# Substitutions in a minibinder against Frankiaceae Cas2

The target was the CRISPR-associated endonuclease Cas2 from Frankiaceae.

Target sequence: MTEPDGRFLVSFDVSSDRRRRKVATALERHGPKVLRSVYDLDLSVGRLDRLAARLTGLVEPDDHIVIVPYCPRCRQ

Starting binder sequence: QSAFEELKELVAEAAKARSPEEQLRVAREIARRHGPHVPRAFFLQPDGSYKAFDLRPDAPDDVLAAKYGISPETFRRYAAEARGYPDLPPFRQ

Predicted starting complex, target first:
């Protein structure tokens, strides 16, 4: 059984330019930037989970990452 | 402005929220505007777990606050709700 892709908006607020660039680089592999610090990702939930684990290693406690799954049929 | 444009802006606002009260306020706005199609929002925690807000329009605030420590396994189930995997039921109100 193939795990289908889903759609996720991911946003971040990261104070360090260096860390912010690393986060953005990791996200852009999976979808386009759609606003400053917001990416619209297309990937499986399993891949998203692995990406989130990588992001945990990149950020500091005061950095914020928000992941919002949304219905693919609702995108225009 | 389309619903998707509004959602993008609210998600950005959520990332900038610096207090639990601000996070809840933004989560409620997402729920009010997009809840049927955006059932949850996840804040990645430093320990690799998730803080999750239930964005359904009728969810009580204290139910939202009770969803700390979401494991990766639970995260995968909740994240799938919005996508409609072939094996999953449609989003419920």
């Amino acid at each position: 059984m193939t795990e289908p892709d889903g759609r996720f908006l991911v946003s971040f607020d990261v104070s360090s330019d260096r860390r912010r660039r690393k986060v953005a680089t990791a996200l852009e592999r999976h979808g386009p930037k759609v606003l400053r610090s917001v990416y619209d990702l297309d990937l499986s939930v399993g891949r998203l989970d692995r990406l989130a684990a990588r992001l945990t290693g990149l950020v500091e406690p005061d950095d914020h990452i928000v992941i919002v799954p949304y219905c693919p049929r609702c995108r225009q | 402005q389309s619903a998707f444009e509004e959602l993008k802006e609210l998600v950005a606002e959520a990332a900038k929220a610096r207090s639990p009260e601000e996070q809840l306020r933004v989560a409620r706005e997402i729920a009010r505007r997009h809840g049927p199609h955006v059932p949850r929002a996840f804040f990645l925690q430093p320990d690799g777990s998730y803080k999750a807000f239930d964005l359904r329009p009728d969810a009580p605030d204290d139910v939202l606050a009770a969803k700390y420590g979401i494991s990766p396994e639970t995260f995968r189930r909740y994240a799938a709700e919005a996508r409609g995997y072939p094996d999953l039921p449609p989003f419920r109100q």

All structures and binding outcomes here were computed rather than measured, and could be mistaken.

## 1. G48->D and A79->S

Binder G48 grazed target T56, and A79, in the binder's fourth helix, rested against target V45. Modeling placed this mutant below the reference, the best design so far, which was then the starting sequence. D48 contacted T56, but S79 had no steady partner. A polar serine may suit the hydrophobic V45 poorly, though burying part of an aspartate could also have been costly.

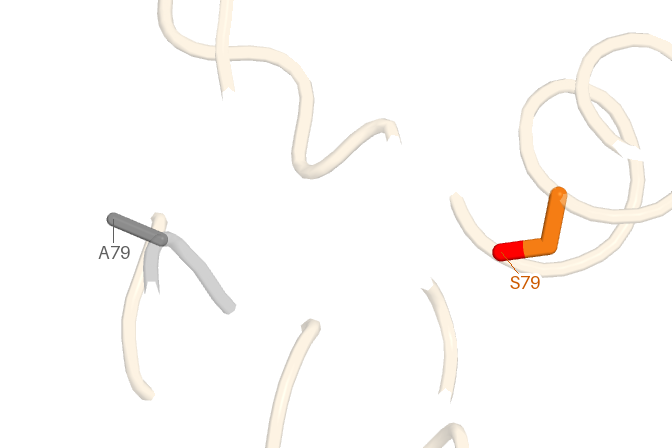
A79->S, with the old binder overlaid on the new pose, the old side chain gray, the new one orange, and no target residue (blue in close-ups) near enough to draw. Throughout, dashed lines are the polar contacts of just the one model drawn; the discussion ignores those that don't recur across predictions.

## 2. A12->P and R83->K

A12, in the binder's first helix, brushed target S11 and V38, while binder R83 touched target P4 and hydrogen-bonded to the D5 backbone. Introducing these substitutions decreased predicted affinity. P12 met V38, K83 lost both partners, and in the shifted pose binder K8 lost its hydrogen bond to target V34. Proline may have strained the helix, and lysine may have lacked arginine's reach.

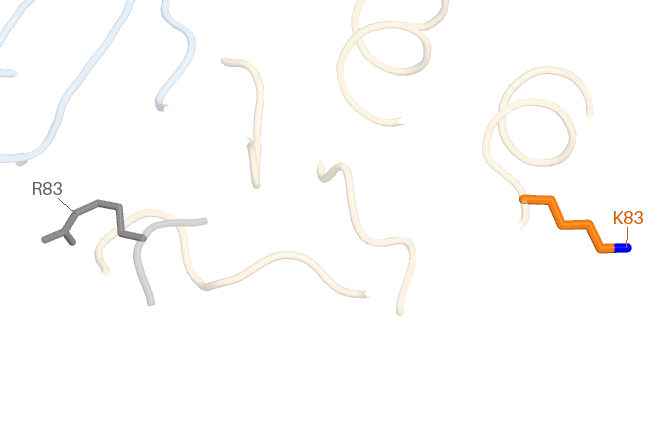
R83->K, with the old binder overlaid on the new pose and no target residue near enough to draw.

## 3. K8->V, A12->R and F42->M

Binder K8 lay against target L9, V34 and L35 and hydrogen-bonded to the V34 backbone, while A12 brushed target S11 and V38. F42, in the binder's first strand, paired backbones with target I67 and touched I67 and P69. The mutant was a stronger predicted hit and became the reference.

The pose shifted. V8 gave up the hydrogen bond but added target V38 to its contacts. R12 lay across target L35 and V38 and bonded to the R36 backbone, despite their like charges. M42 kept only I67, while binder R40 picked up P69. Better coverage of the hydrophobic patch around L35 and V38 plausibly helped, but no substitution was tested alone.

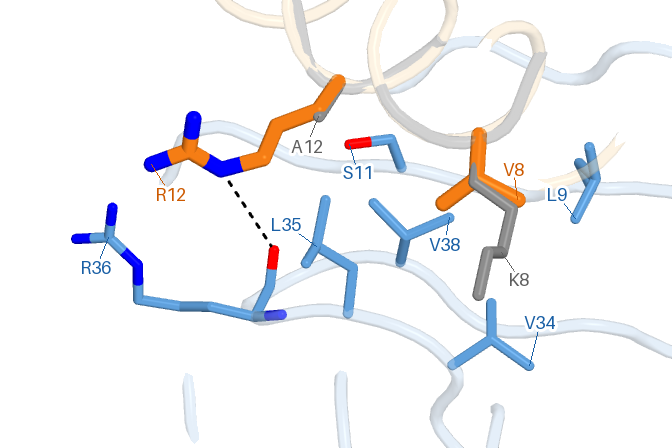
K8->V and A12->R beside target L9, S11, V34, L35, R36 and V38.

## 4. F4->K, R12->W and L44->I

Binder F4 touched target L9 and Y70, and R12 covered target L35 and V38 and bonded to R36. Binder L44 contacted target A52 and paired with I65. With these substitutions in place, the binder was predicted to underperform the reference. K4 formed a salt bridge with target D40, but left L9 and approached the positive R7. W12 lost the hydrogen bond, and I44 added target I67. The new contacts perhaps failed to repay the lost aromatic packing and hydrogen bond.

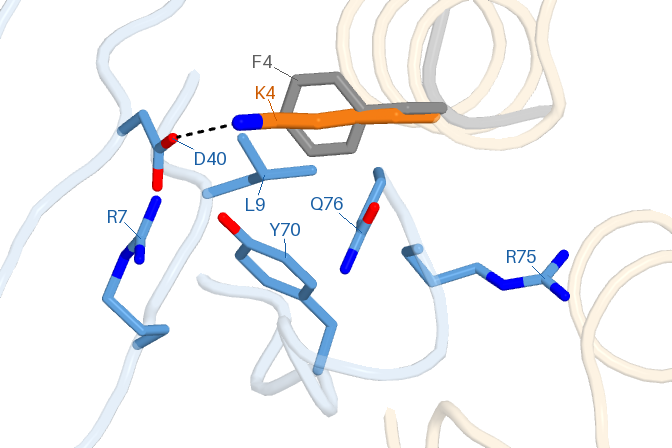
F4->K among target R7, L9, D40, Y70, R75 and Q76.

## 5. A15->Y and P39->I

A15, late in the binder's first helix, sat against target S11 and F12, its backbone bonded to H64. Binder loop residue P39 touched target P69. When this mutant was modeled, the complex was greatly destabilized. Y15 contacted target F12 and D13 but lost S11 and the H64 bond, and I39 only skimmed P69. Tyrosine was probably too large for this close approach, and losing proline may have loosened the loop.

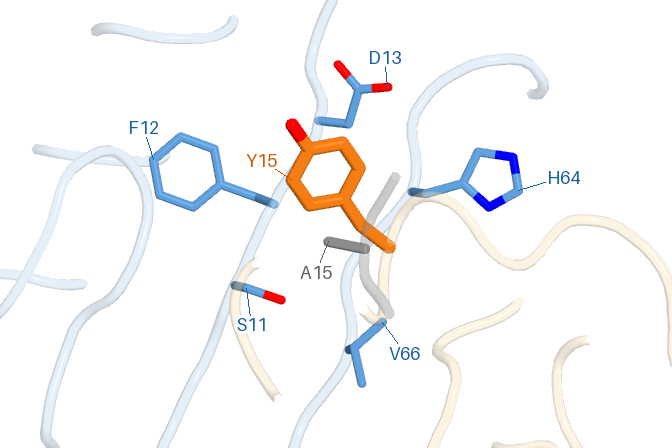
A15->Y near target S11, F12, D13, H64 and V66.

## 6. A15->V, R40->Y and F43->L

Binder A15 contacted target S11, F12 and H64, while the strand residues R40 and F43 touched target P69 and V66, respectively. The calculation placed this mutant below the reference. V15 kept the H64 bond and reached more target residues, but Y40 made only glancing contact and L43 traded V66 for H64. The pose shifted, and binder A14, P39 and Y50 lost contacts. Even valine may have crowded position 15.

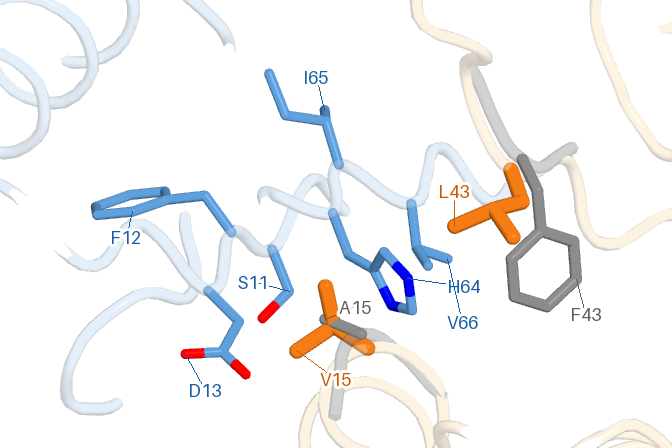
A15->V and F43->L with target S11, F12, D13, H64, I65 and V66.

## 7. A3->L and Y50->I

Binder A3 had no steady partner, whereas Y50, in the second strand, lay against target A52 and I67. Introducing the pair lowered predicted affinity. Neither new side chain engaged the target. Isoleucine was probably too short to span the gap that the tyrosine ring had filled.

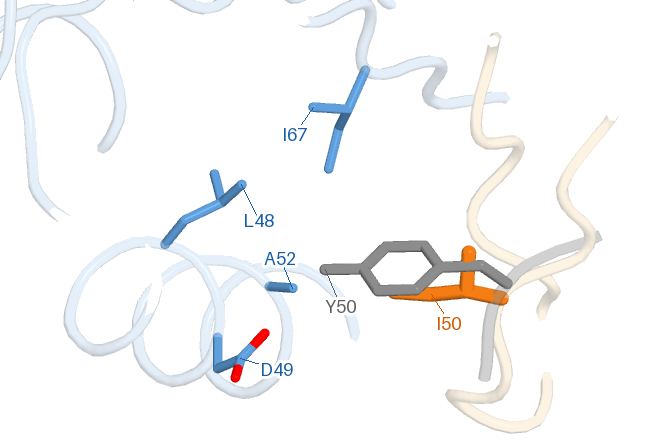
Y50->I near target L48, D49, A52 and I67.

## 8. V38->L and D87->H

The binder's own V38, in a loop, grazed target V68, P69 and Y70, and binder D87 made no lasting contact. The mutant was a weaker predicted hit than the reference. L38 settled against Y70 and H87 remained unengaged, but binder H37 lost its backbone pairing with target C71 and R40 left P69. The longer leucine may have displaced its neighbors.

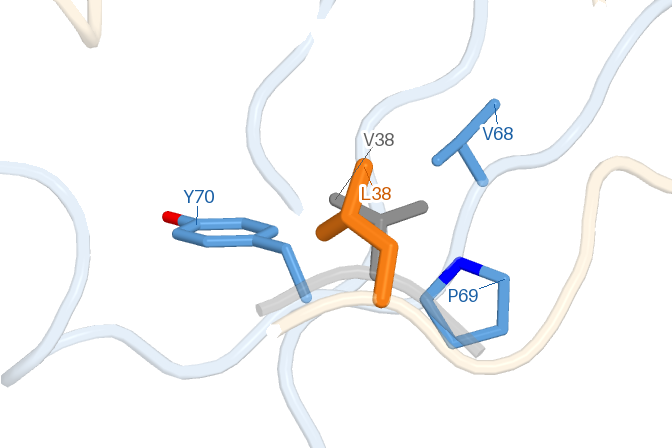
V38->L beside target V68, P69 and Y70.

## 9. M42->F, Y85->I and P86->L

Binder M42 touched and paired with target I67, while loop residues Y85 and P86 had no steady partners. With these substitutions, the binder was predicted to underperform the reference. F42 kept the backbone pairing, but its side chain moved to target P69, which binder P39 released as the pose shifted. The ring may have competed for that surface, although I85 and L86, still unengaged, could have altered their loop.

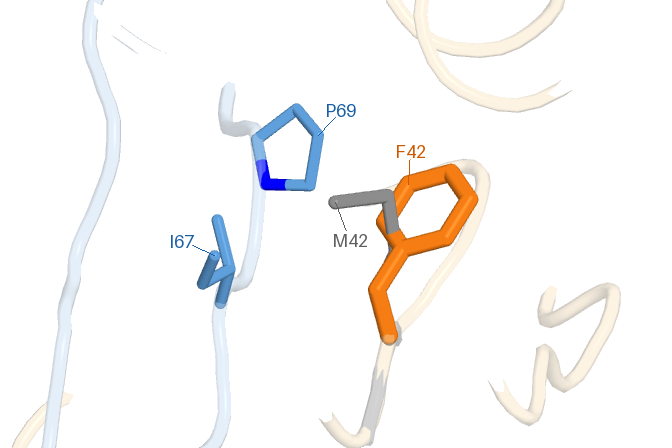
M42->F beside target I67 and P69.

## 10. M42->L and L44->Y

Binder M42 and L44 paired backbones with target I67 and I65 and touched those residues, with L44 also reaching A52. In the model, these substitutions destabilized the complex. Both pairings survived and Y44 added I67, but binder A15 lost its bond to target H64. The bulky tyrosine may have disturbed the fit nearby, though L42 could also have contributed.

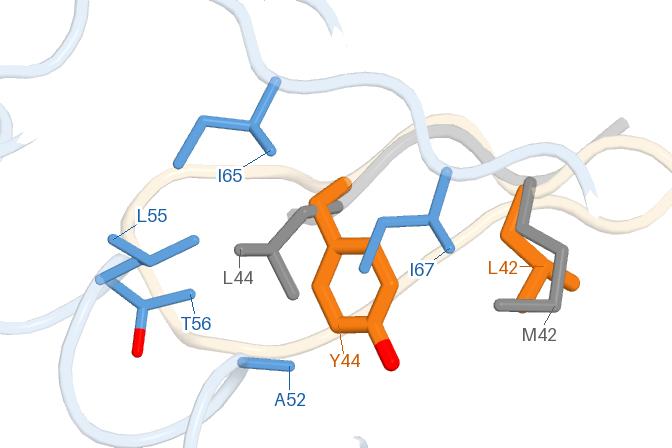
L44->Y and M42->L with target A52, L55, T56, I65 and I67.

## 11. F43->N and Y50->L

Binder F43 covered target V66, and Y50 covered target A52 and I67. Modeling placed this mutant far below the reference. N43 had no steady contact, L50 scarcely reached A52, and binder L44 also left A52 as the pose shifted. Removing both rings probably stripped too much hydrophobic packing, despite new contacts from binder F91 to target F8 and P69.

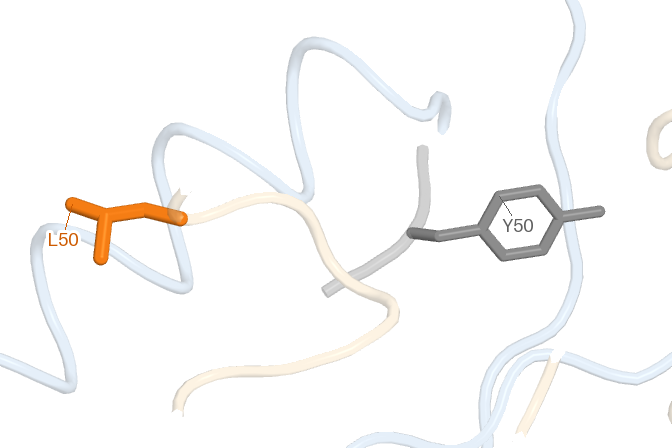
Y50->L, with the old binder overlaid on the new pose and no target residue near enough to draw.

## 12. A3->Q and M42->L

Binder A3 lacked a steady partner, and M42 lay against target I67. Introducing these substitutions decreased predicted affinity. Q3 stayed unengaged and L42 reproduced methionine's contacts, so the contacts did not explain the decline.

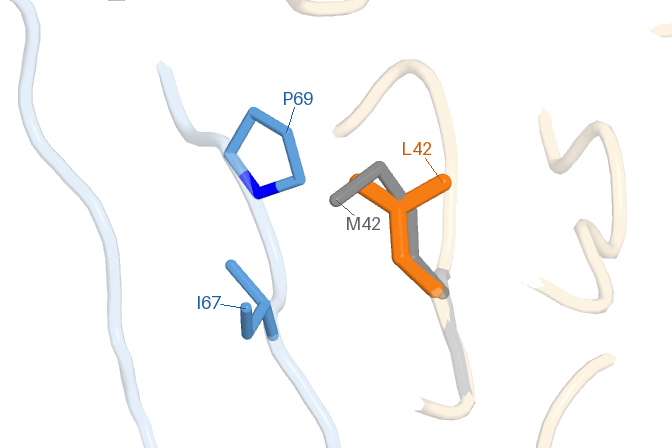
M42->L near target I67 and P69.

## 13. R18->Y and R40->E

R18, in the loop after the binder's first helix, formed a salt bridge with target D13 and hydrogen bonds to H64 and the D62 backbone. Binder R40 touched target P69. This mutant was a weaker predicted hit. E40 still met P69, but Y18 merely rested on H64. Losing the positive charge and polar bonds beside the acidic D13 was the likelier cause.

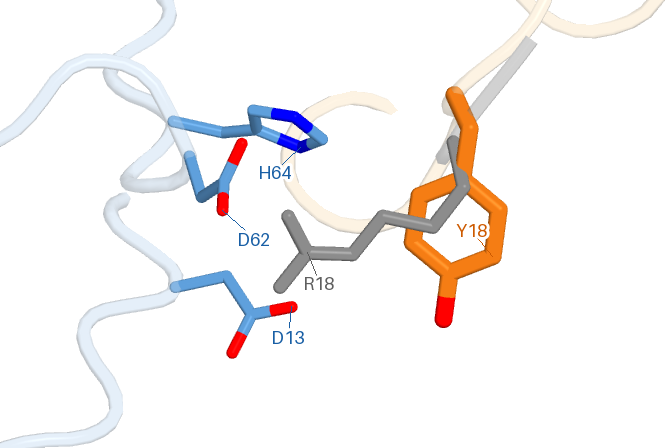
R18->Y with target D13, D62 and H64.

## 14. K16->A, E81->M and P86->R

Binder K16 grazed target D13, while E81 and P86 made no lasting contact. With these substitutions in place, the binder was predicted to underperform the reference. A16 still grazed D13, and M81 and R86 found no partners. The pose shifted, with small gains and losses elsewhere that offered no clear explanation.

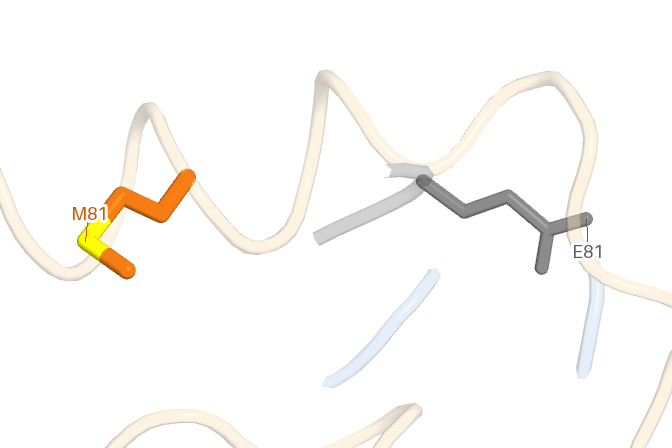
E81->M, with the old binder overlaid on the new pose and no target residue near enough to draw.

## 15. V8->Y, A15->E and Q45->L

Binder V8 contacted target L9, V34, L35 and V38, A15 sat against target S11 and F12, and Q45 brushed target T56. When this mutant was modeled, the complex was greatly destabilized. E15 gained hydrogen bonds to target S11, F12 and S37, but brought its negative charge close to D13. Y8 lost V38, L45 changed little, and binder F4 left L9 as the pose shifted. Repulsion and crowding probably outweighed the added bonds.

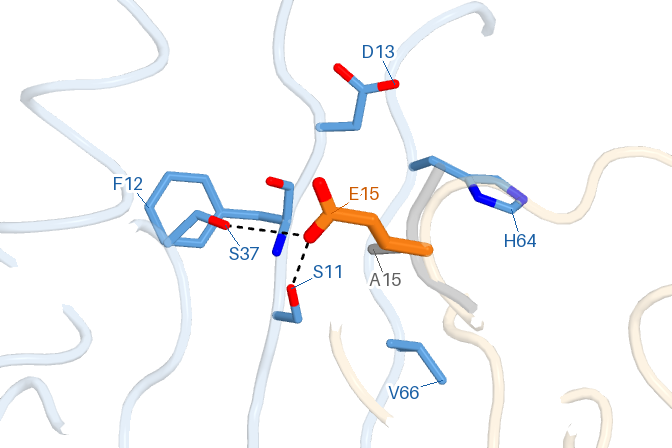
E15, from A15->E, among target S11, F12, D13, S37, H64 and V66.

## 16. H37->Y and A41->V

Binder loop residue H37 paired backbones with target C71 and touched C74, while strand residue A41 skimmed target I67 and V68. The calculation placed this mutant above the reference, and both substitutions were carried forward. In the shifted pose, Y37 kept histidine's contacts and V41 sat firmly against V68. Valine favors strands and may have filled a small hydrophobic gap, but its effect was not separated from that of Y37.

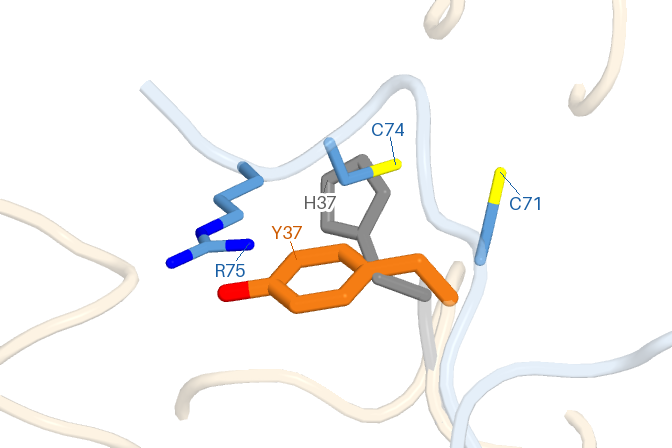
H37->Y beside target C71, C74 and R75.

## 17. F4->I, R12->K and V41->K

Binder F4 touched target L9, Y70 and R75, R12 covered target L35 and V38, and V41 met target V68. Introducing these substitutions sharply decreased predicted affinity. The model could not place the binder reliably, so no new contacts could be trusted. A charged lysine facing the hydrophobic V68 was one plausible cause, and losing the ring at position 4 was another.

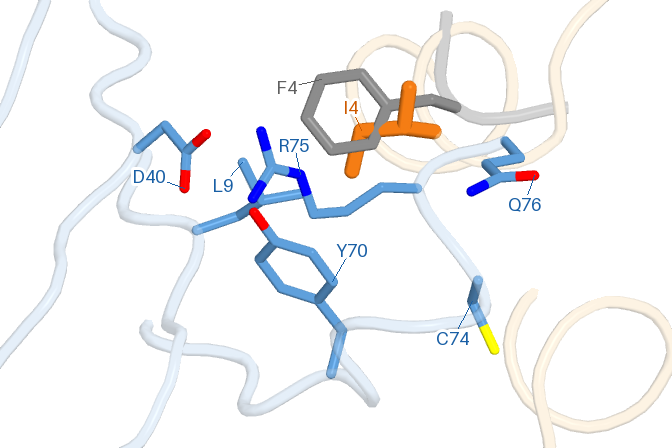
F4->I with target L9, D40, Y70, C74, R75 and Q76.

## 18. K16->R and M42->F

Binder K16 grazed target D13, and M42 touched and paired with target I67. The mutant was a weaker predicted hit than the reference. R16 made firmer contact with D13, and F42 added target P69, which binder R40 released. As in mutant 9, the ring may have displaced a neighbor from P69.

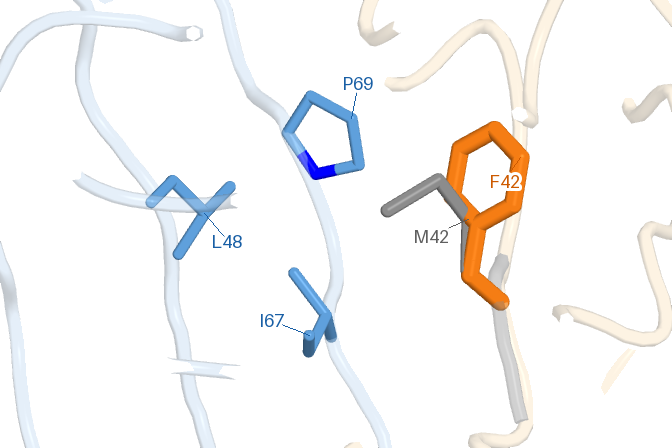
M42->F near target L48, I67 and P69.

## The final design and what Cas2 favors

The best design overall was mutant 16, carrying K8->V, A12->R, H37->Y, A41->V and F42->M. It was predicted to bind far better than the starting design, with a confidently modeled interface.

Final binder sequence: QSAFEELVELVREAAKARSPEEQLRVAREIARRHGPYVPRVMFLQPDGSYKAFDLRPDAPDDVLAAKYGISPETFRRYAAEARGYPDLPPFRQ

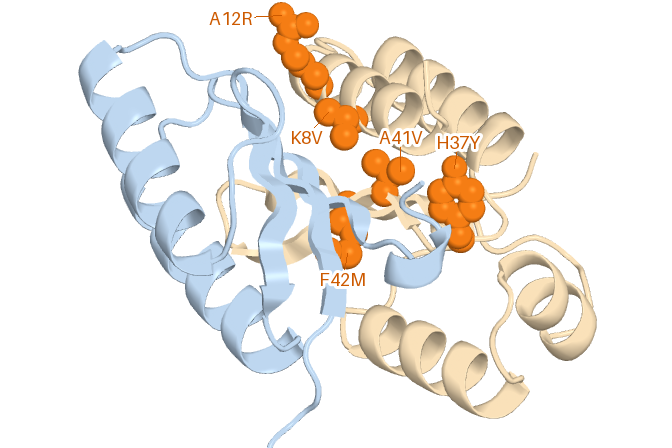
The whole final complex, with the target pale blue, the binder pale orange and side chains differing from the start as orange spheres.

Because every mutant combined substitutions, preferences at single positions remain inferences. Along the binder's first helix, the predictions favored aromatic F4 and aliphatic L7, V8 and V11 over the target surface formed by L9, V34, L35, V38, V68 and Y70, with the long R12 side chain across L35 and V38. They favored a small alanine at binder position 15 and a positive R18 beside target D13.

Along the binder's loop and strands, they favored intact backbone pairing from Y37, M42 and L44 to target C71, I67 and I65. The preferred side chains were a compact hydrophobic V41 against target V68, flexible M42 against I67, aliphatic L44 against A52 and I65, and the rings of F43 against V66 and Y50 against A52 and I67.

The predictions disfavored bulk or negative charge at binder position 15, proline within the first helix, lysine at 41, and loss of the rings at 4, 43 and 50. Extra contacts from one side chain often accompanied a worse predicted outcome when other residues lost theirs.